# Reading a minibinder's interface with a HAD family hydrolase

The starting design is a 63-residue helical minibinder that lays its first and third helices against a HAD family hydrolase from unclassified Candidatus Saccharibacteria.

Target sequence, possibly one domain of the protein: MKVEAIIFDCFGVLYQGSLDHLMELCPKDRRRELKDISHSFDYGFVDSREFIDQVAEILAMTADAVTEIMQRAHVKNVLLTDYIHQLRKSYKVAMLSNIGRGTMSSLFSSEELDDLFDVVVLSGDIGMAKPEVRIYEHTSMLLGVSEDRCVMIDDMLPNLSGAEAAGMSAVLYRDVADLRKELSERFGVQ

Starting binder: VDWMEHIEALMENSFLAENPELQRLFEELKAAYERGGRGSPEFKRAFAEFQRAFNEELYEQER

Computed backbone of the complex, before any changes:
């Protein structure tokens, strides 16, 4: 058990995200369209203005209403950010997020990101996304830690499978207490 | 940063660089951008086709 780096997802882990809520509001026959534009946003092919405008059309809402829904849904997981400060005393820590360009600055200041993470990898900045193996390999390369010494923490099973395909260990995130227990029992992380 | 310059950089990093049909559609999109910009009907049609093909390829890889 040789963990040297711990990699965190953002939405569903560090923050509540808005996509699940937007999907609940979306007519069932238009959910594929919402998913498609979300993928394009996550890969960086669609900017935030275009993303919001297309979501507004799909949901039959104003762009301002969509923006408000997204902003209200974003709730920081302070228990986890406190734990990350502790982990950084002994481990390298990264964020690896599927996220559209320009969204991260509304979630964390640059100072907060520097305090929490050694490396931040955002899908929309580089044209790769989870669960593609190459984004995990890219993250490992930036950390300077081989994949078999990395643990990926994510709330989405396909993303955990992608991390394992890249040679990392993976942990399904549920809450901070479960995470602490699993990291301790499986990897000796305190 | 110019939109086309940004998208070209993303294409080089993504799985899309390995797909000839997506490369062809991207070249058509680039040509439409050069002729009329992001607001032109030609660009909007080319972008819709690129986006459709991109998502279809992504779903194929997810299986």
């Amino acid at each position: 058990m040789k963990v040297e780096a711990i990699i965190f997802d953002c939405f569903g882990v560090l923050y509540q995200g808005s996509l699940d809520h937007l999907m609940e509001l979306c007519p069932k026959d238009r959910r594929r369209e919402l998913k498609d534009i979300s993928h394009s946003f996550d890969y960086g092919f669609v900017d935030s203005r275009e993303f919001i405008d297309q979501v507004a059309e799909i949901l039959a809402m104003t762009a301002d209403a969509v923006t408000e829904i997204m902003q209200r849904a974003h709730v920081k997981n302070v228990l986890l950010t406190d734990y990350i400060h502790q982990l950084r005393k002994s481990y390298k820590v990264a964020m690896l997020s599927n996220i559209g360009r320009g969204t991260m600055s509304s979630l964390f200041s640059s100072e907060e990101l520097d305090d929490l993470f050694d490396v931040v990898v955002l899908s929309g900045d580089i044209g790769m996304a989870k669960p593609e193996v190459r984004i995990y390999e890219h993250t490992s390369m930036l950390l300077g830690v081989s994949e078999d010494r990395c643990v990926m923490i994510d709330d989405m099973l396909p993303n955990l499978s992608g991390a394992e395909a890249a040679g990392m260990s993976a942990v399904l995130y549920r809450d901070v207490a479960d995470l602490r227990k699993e990291l301790s029992e499986r990897f000796g992380v305190q | 940063v110019d939109w086309m310059e940004h998208i070209e950089a993303l294409m080089e990093n993504s799985f899309l660089a390995e797909n000839p049909e997506l490369q062809r559609l991207f070249e058509e999109l680039k040509a439409a951008y050069e002729r009329g910009g992001r607001g032109s009907p030609e660009f909007k049609r080319a972008f819709a086709e690129f986006q459709r093909a991109f998502n279809e390829e992504l779903y194929e890889q997810e299986r």

Binder residues I7, L10, M11, F47, F50 and F54 gather around target F45. The loop after helix 1 reaches target E132 and R134, while the end of helix 3 lies along target D36 and H39.

All structures and binding outcomes here are computational estimates, and none has been measured. Each mutant is compared with the baseline, the best design so far, and its swaps are kept only if it becomes the new baseline. Swaps always refer to the binder.

## The binder's loop and its flanking helices

What does L10->V + F15->Q + Q61->L do to the starting design?

Prediction: It binds much more tightly in the model and becomes the baseline. In helix 1, V10 keeps target F45 and G127 but releases G44 and I126. In the loop, F15 lay against target Y43 and E132, whereas Q15 nestles against E132 and R134 and hydrogen-bonds with E132 and the V133 backbone. In helix 3, L61 covers target P131 and E132, where glutamine only grazed E132. A polar loop residue and a greasy side chain beside proline both make chemical sense, but the swaps share the credit.

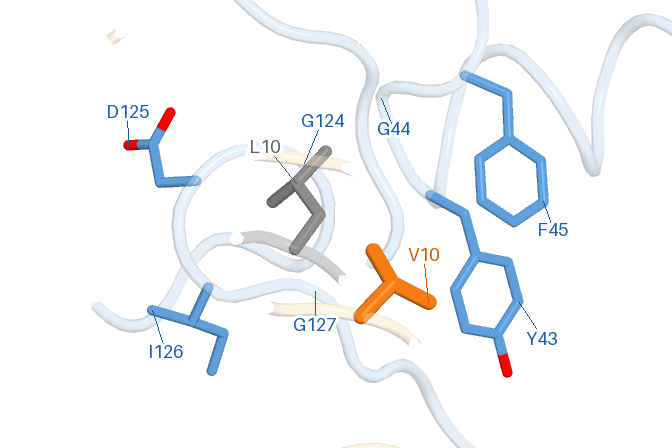
L10->V near target F45 and G127, with the old side chain gray, the new one orange and target residues blue. Dashes in these pictures mark polar contacts in a single prediction; the text counts only contacts that most of the models share.

How does S14->T + Y59->H + L61->D fare?

Prediction: Computed binding is much weaker. T14 preserves the hydrogen bond to target E132. H59 still bonds to target D36 but leaves K35 and H39. D61 loses hold of target P131 and E132, plausibly because its negative charge is unwelcome beside glutamate.

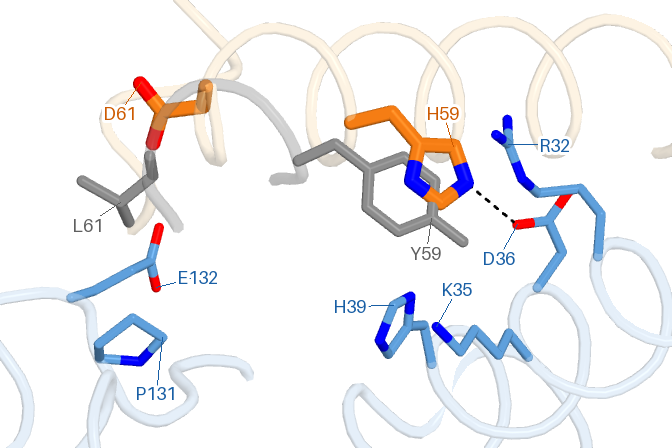
Y59->H and L61->D with target K35, D36, H39, P131 and E132.

What about N13->Q + S14->G, where helix 1 meets the loop?

Prediction: This mutant is expected to bind far worse. The longer Q13 keeps its backbone bond to target R134 but loses the bond to the I126 backbone. Glycine has no hydroxyl to offer target E132, and its flexibility may loosen the loop.

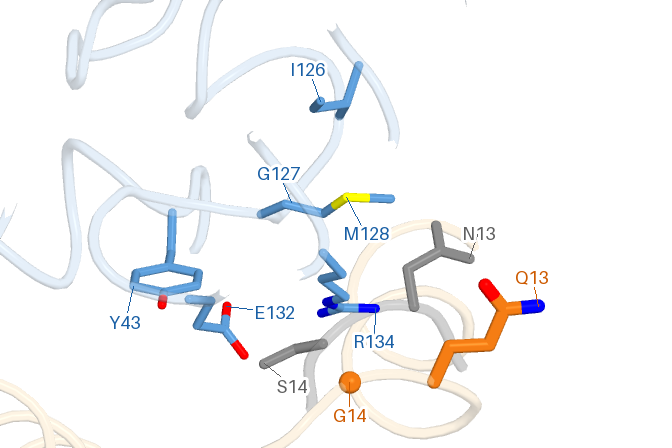
N13->Q and S14->G near target I126, E132 and R134.

How does helix 3 respond to F47->Q + E56->L + L61->M?

Prediction: The combination is computed to be strongly unfavorable. F47 rested against target F45 and V46, while Q47 merely brushes F45. L56 cannot form glutamate's salt bridge with target R32. M61 retains leucine's partners, so the other swaps are the more visible suspects.

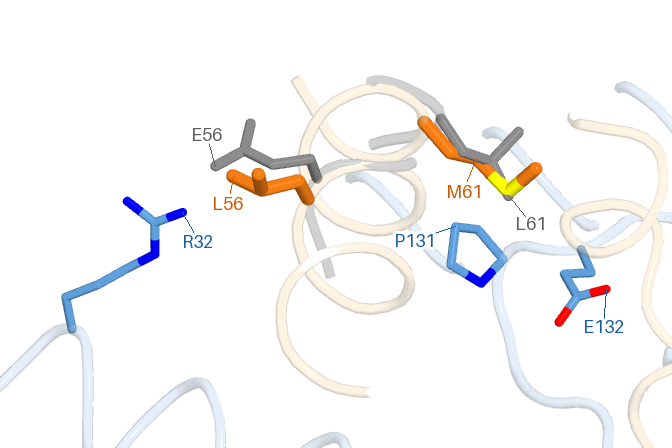
L61->M and E56->L with target R32, P131 and E132.

And L16->R + L61->M?

Prediction: Modelled binding is much weaker. R16 replaces simple contact with target E132 with a salt bridge and adds a hydrogen bond to Y43, while M61 again covers P131 and E132. However, binder Q15 loses its grip on E132, and N13 its bond to target I126. An attractive charge pair may come at its neighbors' expense.

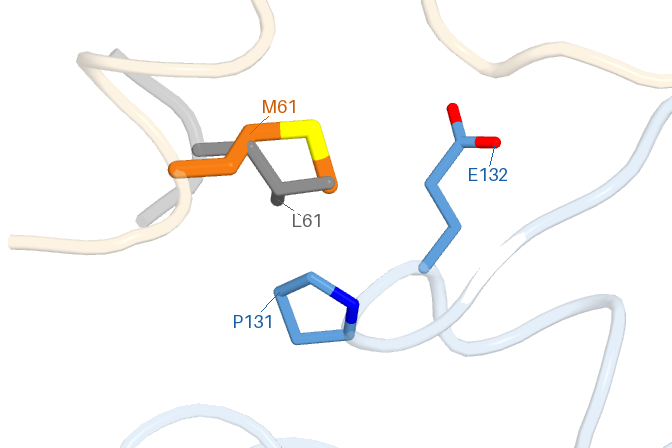
L61->M beside target P131 and E132.

What follows from S14->Y + Q51->L?

Prediction: The mutant is predicted to bind much more weakly. Y14 finds no stable partner in place of serine's bond to target E132, and binder E18 loses its salt bridge with R134. In helix 3, L51 trades a hydrogen bond to target S40 for contact with F45.

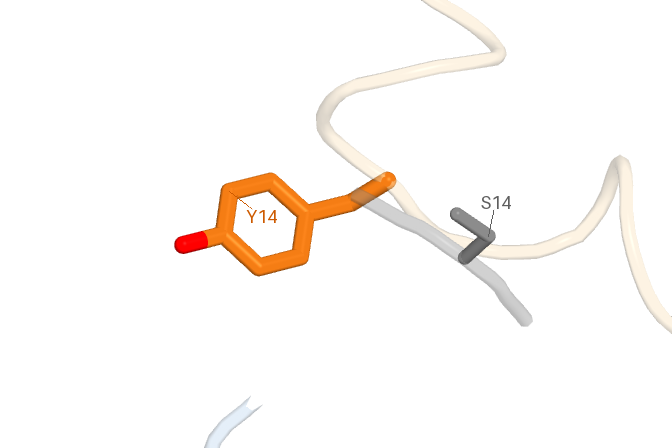
S14->Y, with the old binder laid onto the new pose and no target residue near enough to draw.

## Along the target's D36 and H39

What happens with W3->L + N55->L?

Prediction: Computed binding is stronger, and this becomes the baseline. Near the start of helix 1, L3 gives up tryptophan's hydrogen bond to the target F45 backbone. In helix 3, N55 touched target D36, and L55 extends that contact to H39. Leucine may suit the histidine's flat face and also favors helices, though neither swap is tested alone.

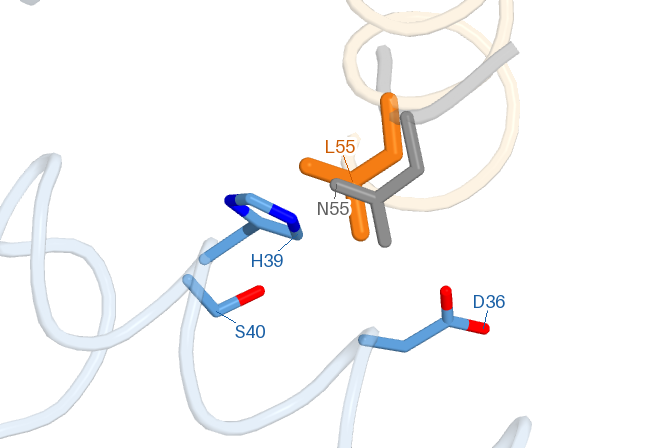
N55->L beside target D36, H39 and S40.

Where does S14->V + L55->F + Y59->L lead?

Prediction: It is expected to bind far worse. V14 touches target R134 but loses serine's hydrogen bonds. F55 leaves target D36 and spreads over H39, S40, Y43 and F45. L59 makes no lasting contact, where tyrosine reached target K35 and H39 and bonded to D36. The phenylalanine's wider reach evidently does not compensate.

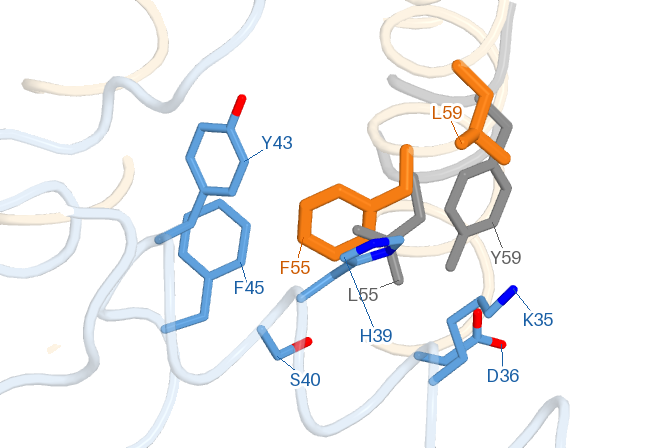
L55->F and Y59->L with target K35, D36, H39, S40, Y43 and F45.

## Around the target's E132 and F45

What is the effect of Q15->L + F50->Y + Q51->H?

Prediction: The mutant is predicted to bind more weakly. Y50 still meets target F45, and H51 keeps glutamine's contacts with S40 and F45. L15 retains the backbone bond to target E132 and contact with R134, but loses the bond to V133, which probably needs a polar side chain.

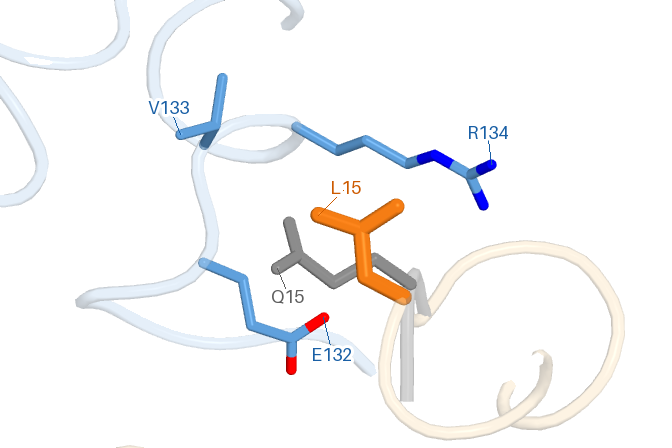
Q15->L beside target E132, V133 and R134.

How do the rings of Q15->F + L61->F compare?

Prediction: These swaps are computed to be unfavorable. F61 touches target P131 and E132 just as leucine does. F15, the starting residue, loses its side-chain contact with E132 and the bond to V133. This supports a role for glutamine, without isolating it.

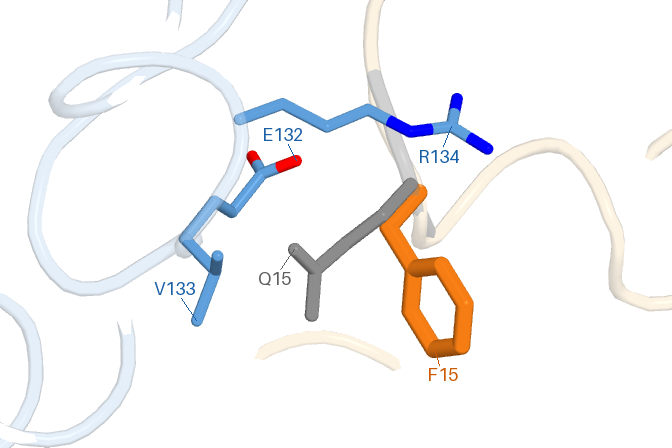
Q15->F beside target E132, V133 and R134.

What comes of F50->M + F54->T in helix 3?

Prediction: Modelled binding is weaker. M50 slips away from target F45, while T54 keeps F45 but no longer reaches Y43. The binder's phenylalanines probably cover these rings better than a flexible or short side chain can.

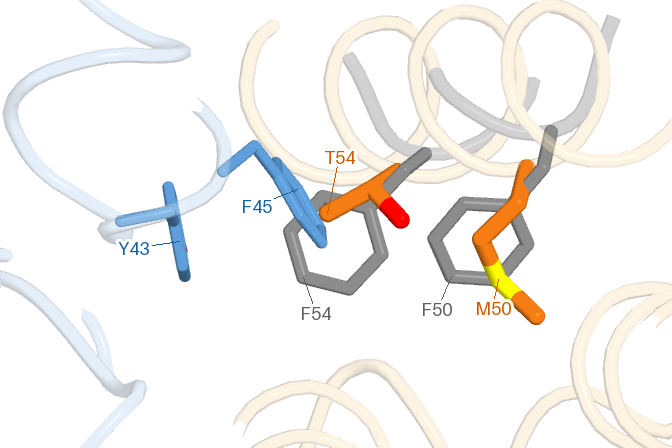
F54->T and F50->M facing target Y43 and F45.

Consider S14->A + F50->Y: what happens when one hydroxyl is removed and another added?

Prediction: The mutant is expected to bind far worse, and its placement is too uncertain to read contacts from. Alanine cannot make serine's side-chain bond to target E132. Y50 sat against target F45 in an earlier mutant, which casts some suspicion on A14.

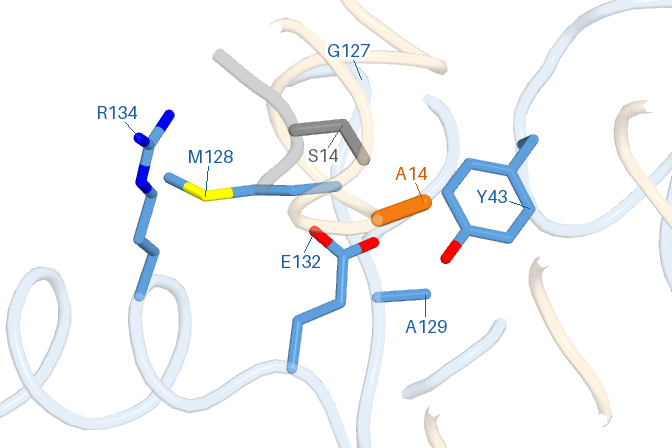
S14->A near target E132 and R134, with the mutant laid onto the earlier design's pose.

What about Q15->N + F50->Q + Y59->F?

Prediction: Computed binding is much weaker, with no reliable binding arrangement. Asparagine may be too short for the target V133 backbone, Q50 removes a ring from beside target F45, and F59 lacks a hydroxyl for D36. These explanations remain conjecture.

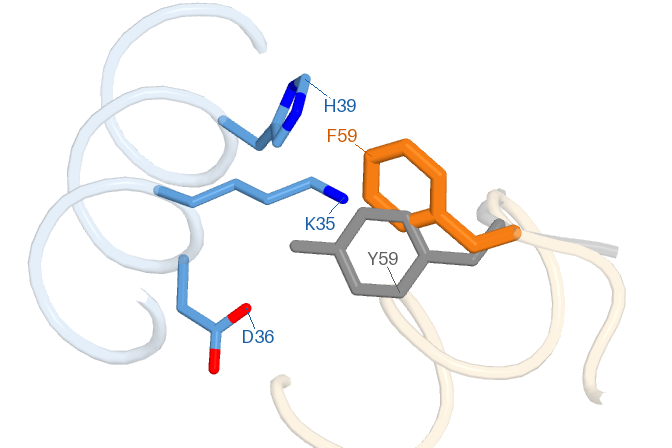
Y59->F near target K35, D36 and H39, with the mutant laid onto the earlier design's pose.

How does Q15->Y + F54->M turn out?

Prediction: The pair is computed to be strongly unfavorable. Despite its hydroxyl, Y15 misses the bond to target V133, keeping the E132 backbone bond and R134 contact as leucine did. M54, like threonine, holds target F45 but loses Y43.

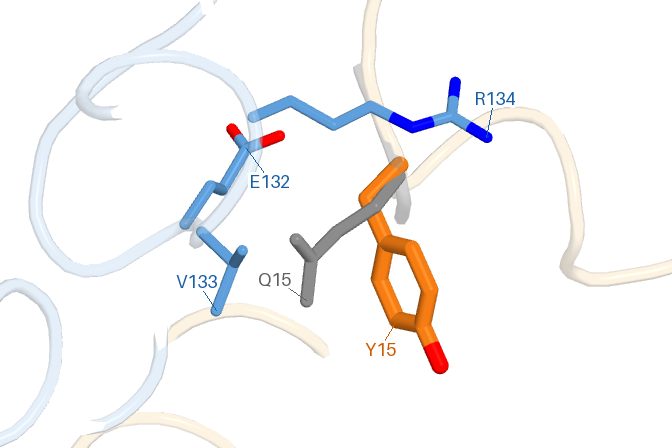
Q15->Y beside target E132, V133 and R134.

## The two helices

What does V10->K + Y59->W do?

Prediction: It is predicted to bind much more weakly, and the model cannot place it with confidence. Lysine brings a charge to valine's snug site by target F45 and G127. Tryptophan is bulkier than tyrosine and lacks its hydroxyl for target D36. Either could be responsible.

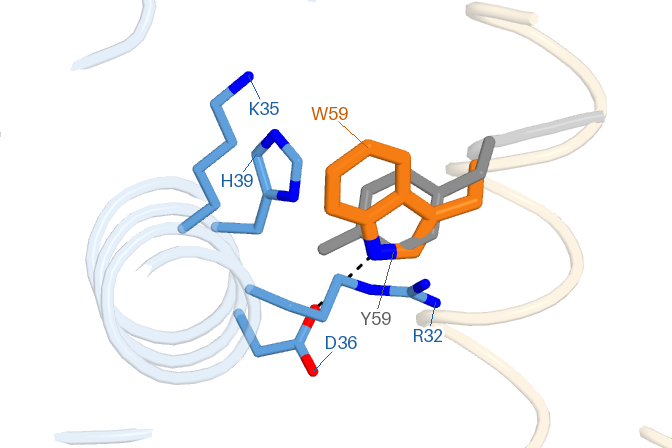
Y59->W near target R32, K35, D36 and H39.

What if one side chain grows and another shrinks, as in F50->W + F54->V?

Prediction: Expected binding is far worse, again without a trustworthy pose. Tryptophan may crowd target F45, and valine may fall short of Y43, but there are no dependable contacts to confirm this.

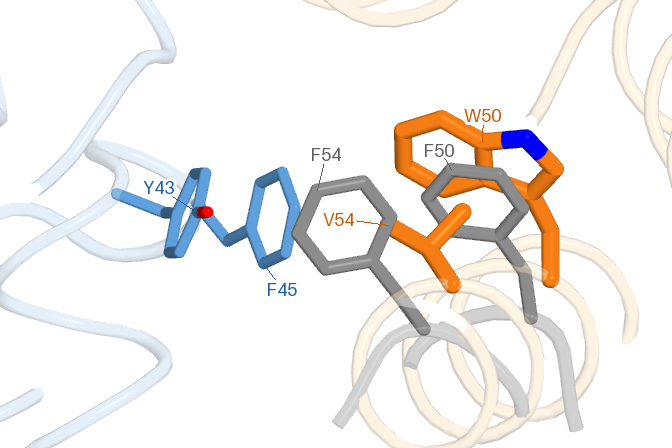
F54->V and F50->W with target Y43 and F45.

How does V10->L + L55->H compare?

Prediction: Modelled binding is much weaker. L10 keeps target F45 and G127 and adds Y43. H55 leaves target H39 but hydrogen-bonds to S40 and the D36 backbone. The contacts alone do not explain so large a decline.

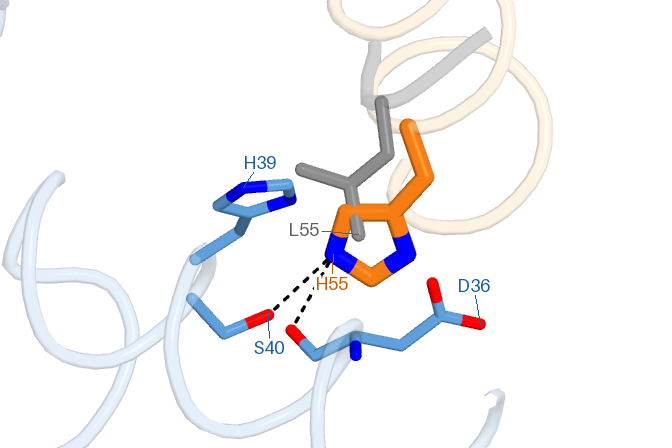
L55->H beside target D36, H39 and S40.

## What this target wants

The best design carries W3->L + L10->V + F15->Q + N55->L + Q61->L and is predicted to bind much more tightly than the start.

Final binder: VDLMEHIEAVMENSQLAENPELQRLFEELKAAYERGGRGSPEFKRAFAEFQRAFLEELYELER

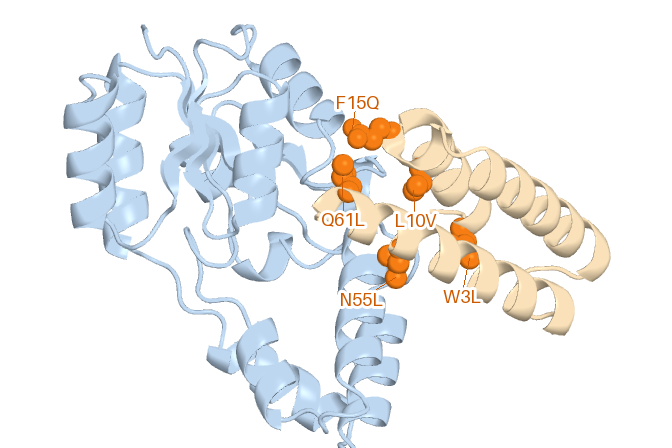
The final complex, with the target pale blue, the binder pale orange and side chains that differ from the start as orange spheres.

Because the swaps come in groups, preferences at single positions are inferences. Around target F45, the predictions favor a hydrophobic cluster of binder I7, a compact V10, and phenylalanines at 47, 50 and 54, the last also reaching target Y43.

Along target I126 and E132 to R134, they favor precisely sized polar residues: binder N13, S14 and Q15, with E18 pairing with R134. Every mutant that replaces S14 is predicted to bind far worse, even when threonine preserves its hydrogen bond.

In helix 3, they favor Q51 bonding to target S40, leucine at 55 against H39, tyrosine at 59 bonding to D36, and leucine at 61 over P131.

They disfavor replacing the cluster's phenylalanines, putting bulky side chains at 14 or 15, and introducing charge at 10, 16 or 61. A new hydrogen bond or salt bridge does not by itself improve predicted binding, so check what its neighbors give up.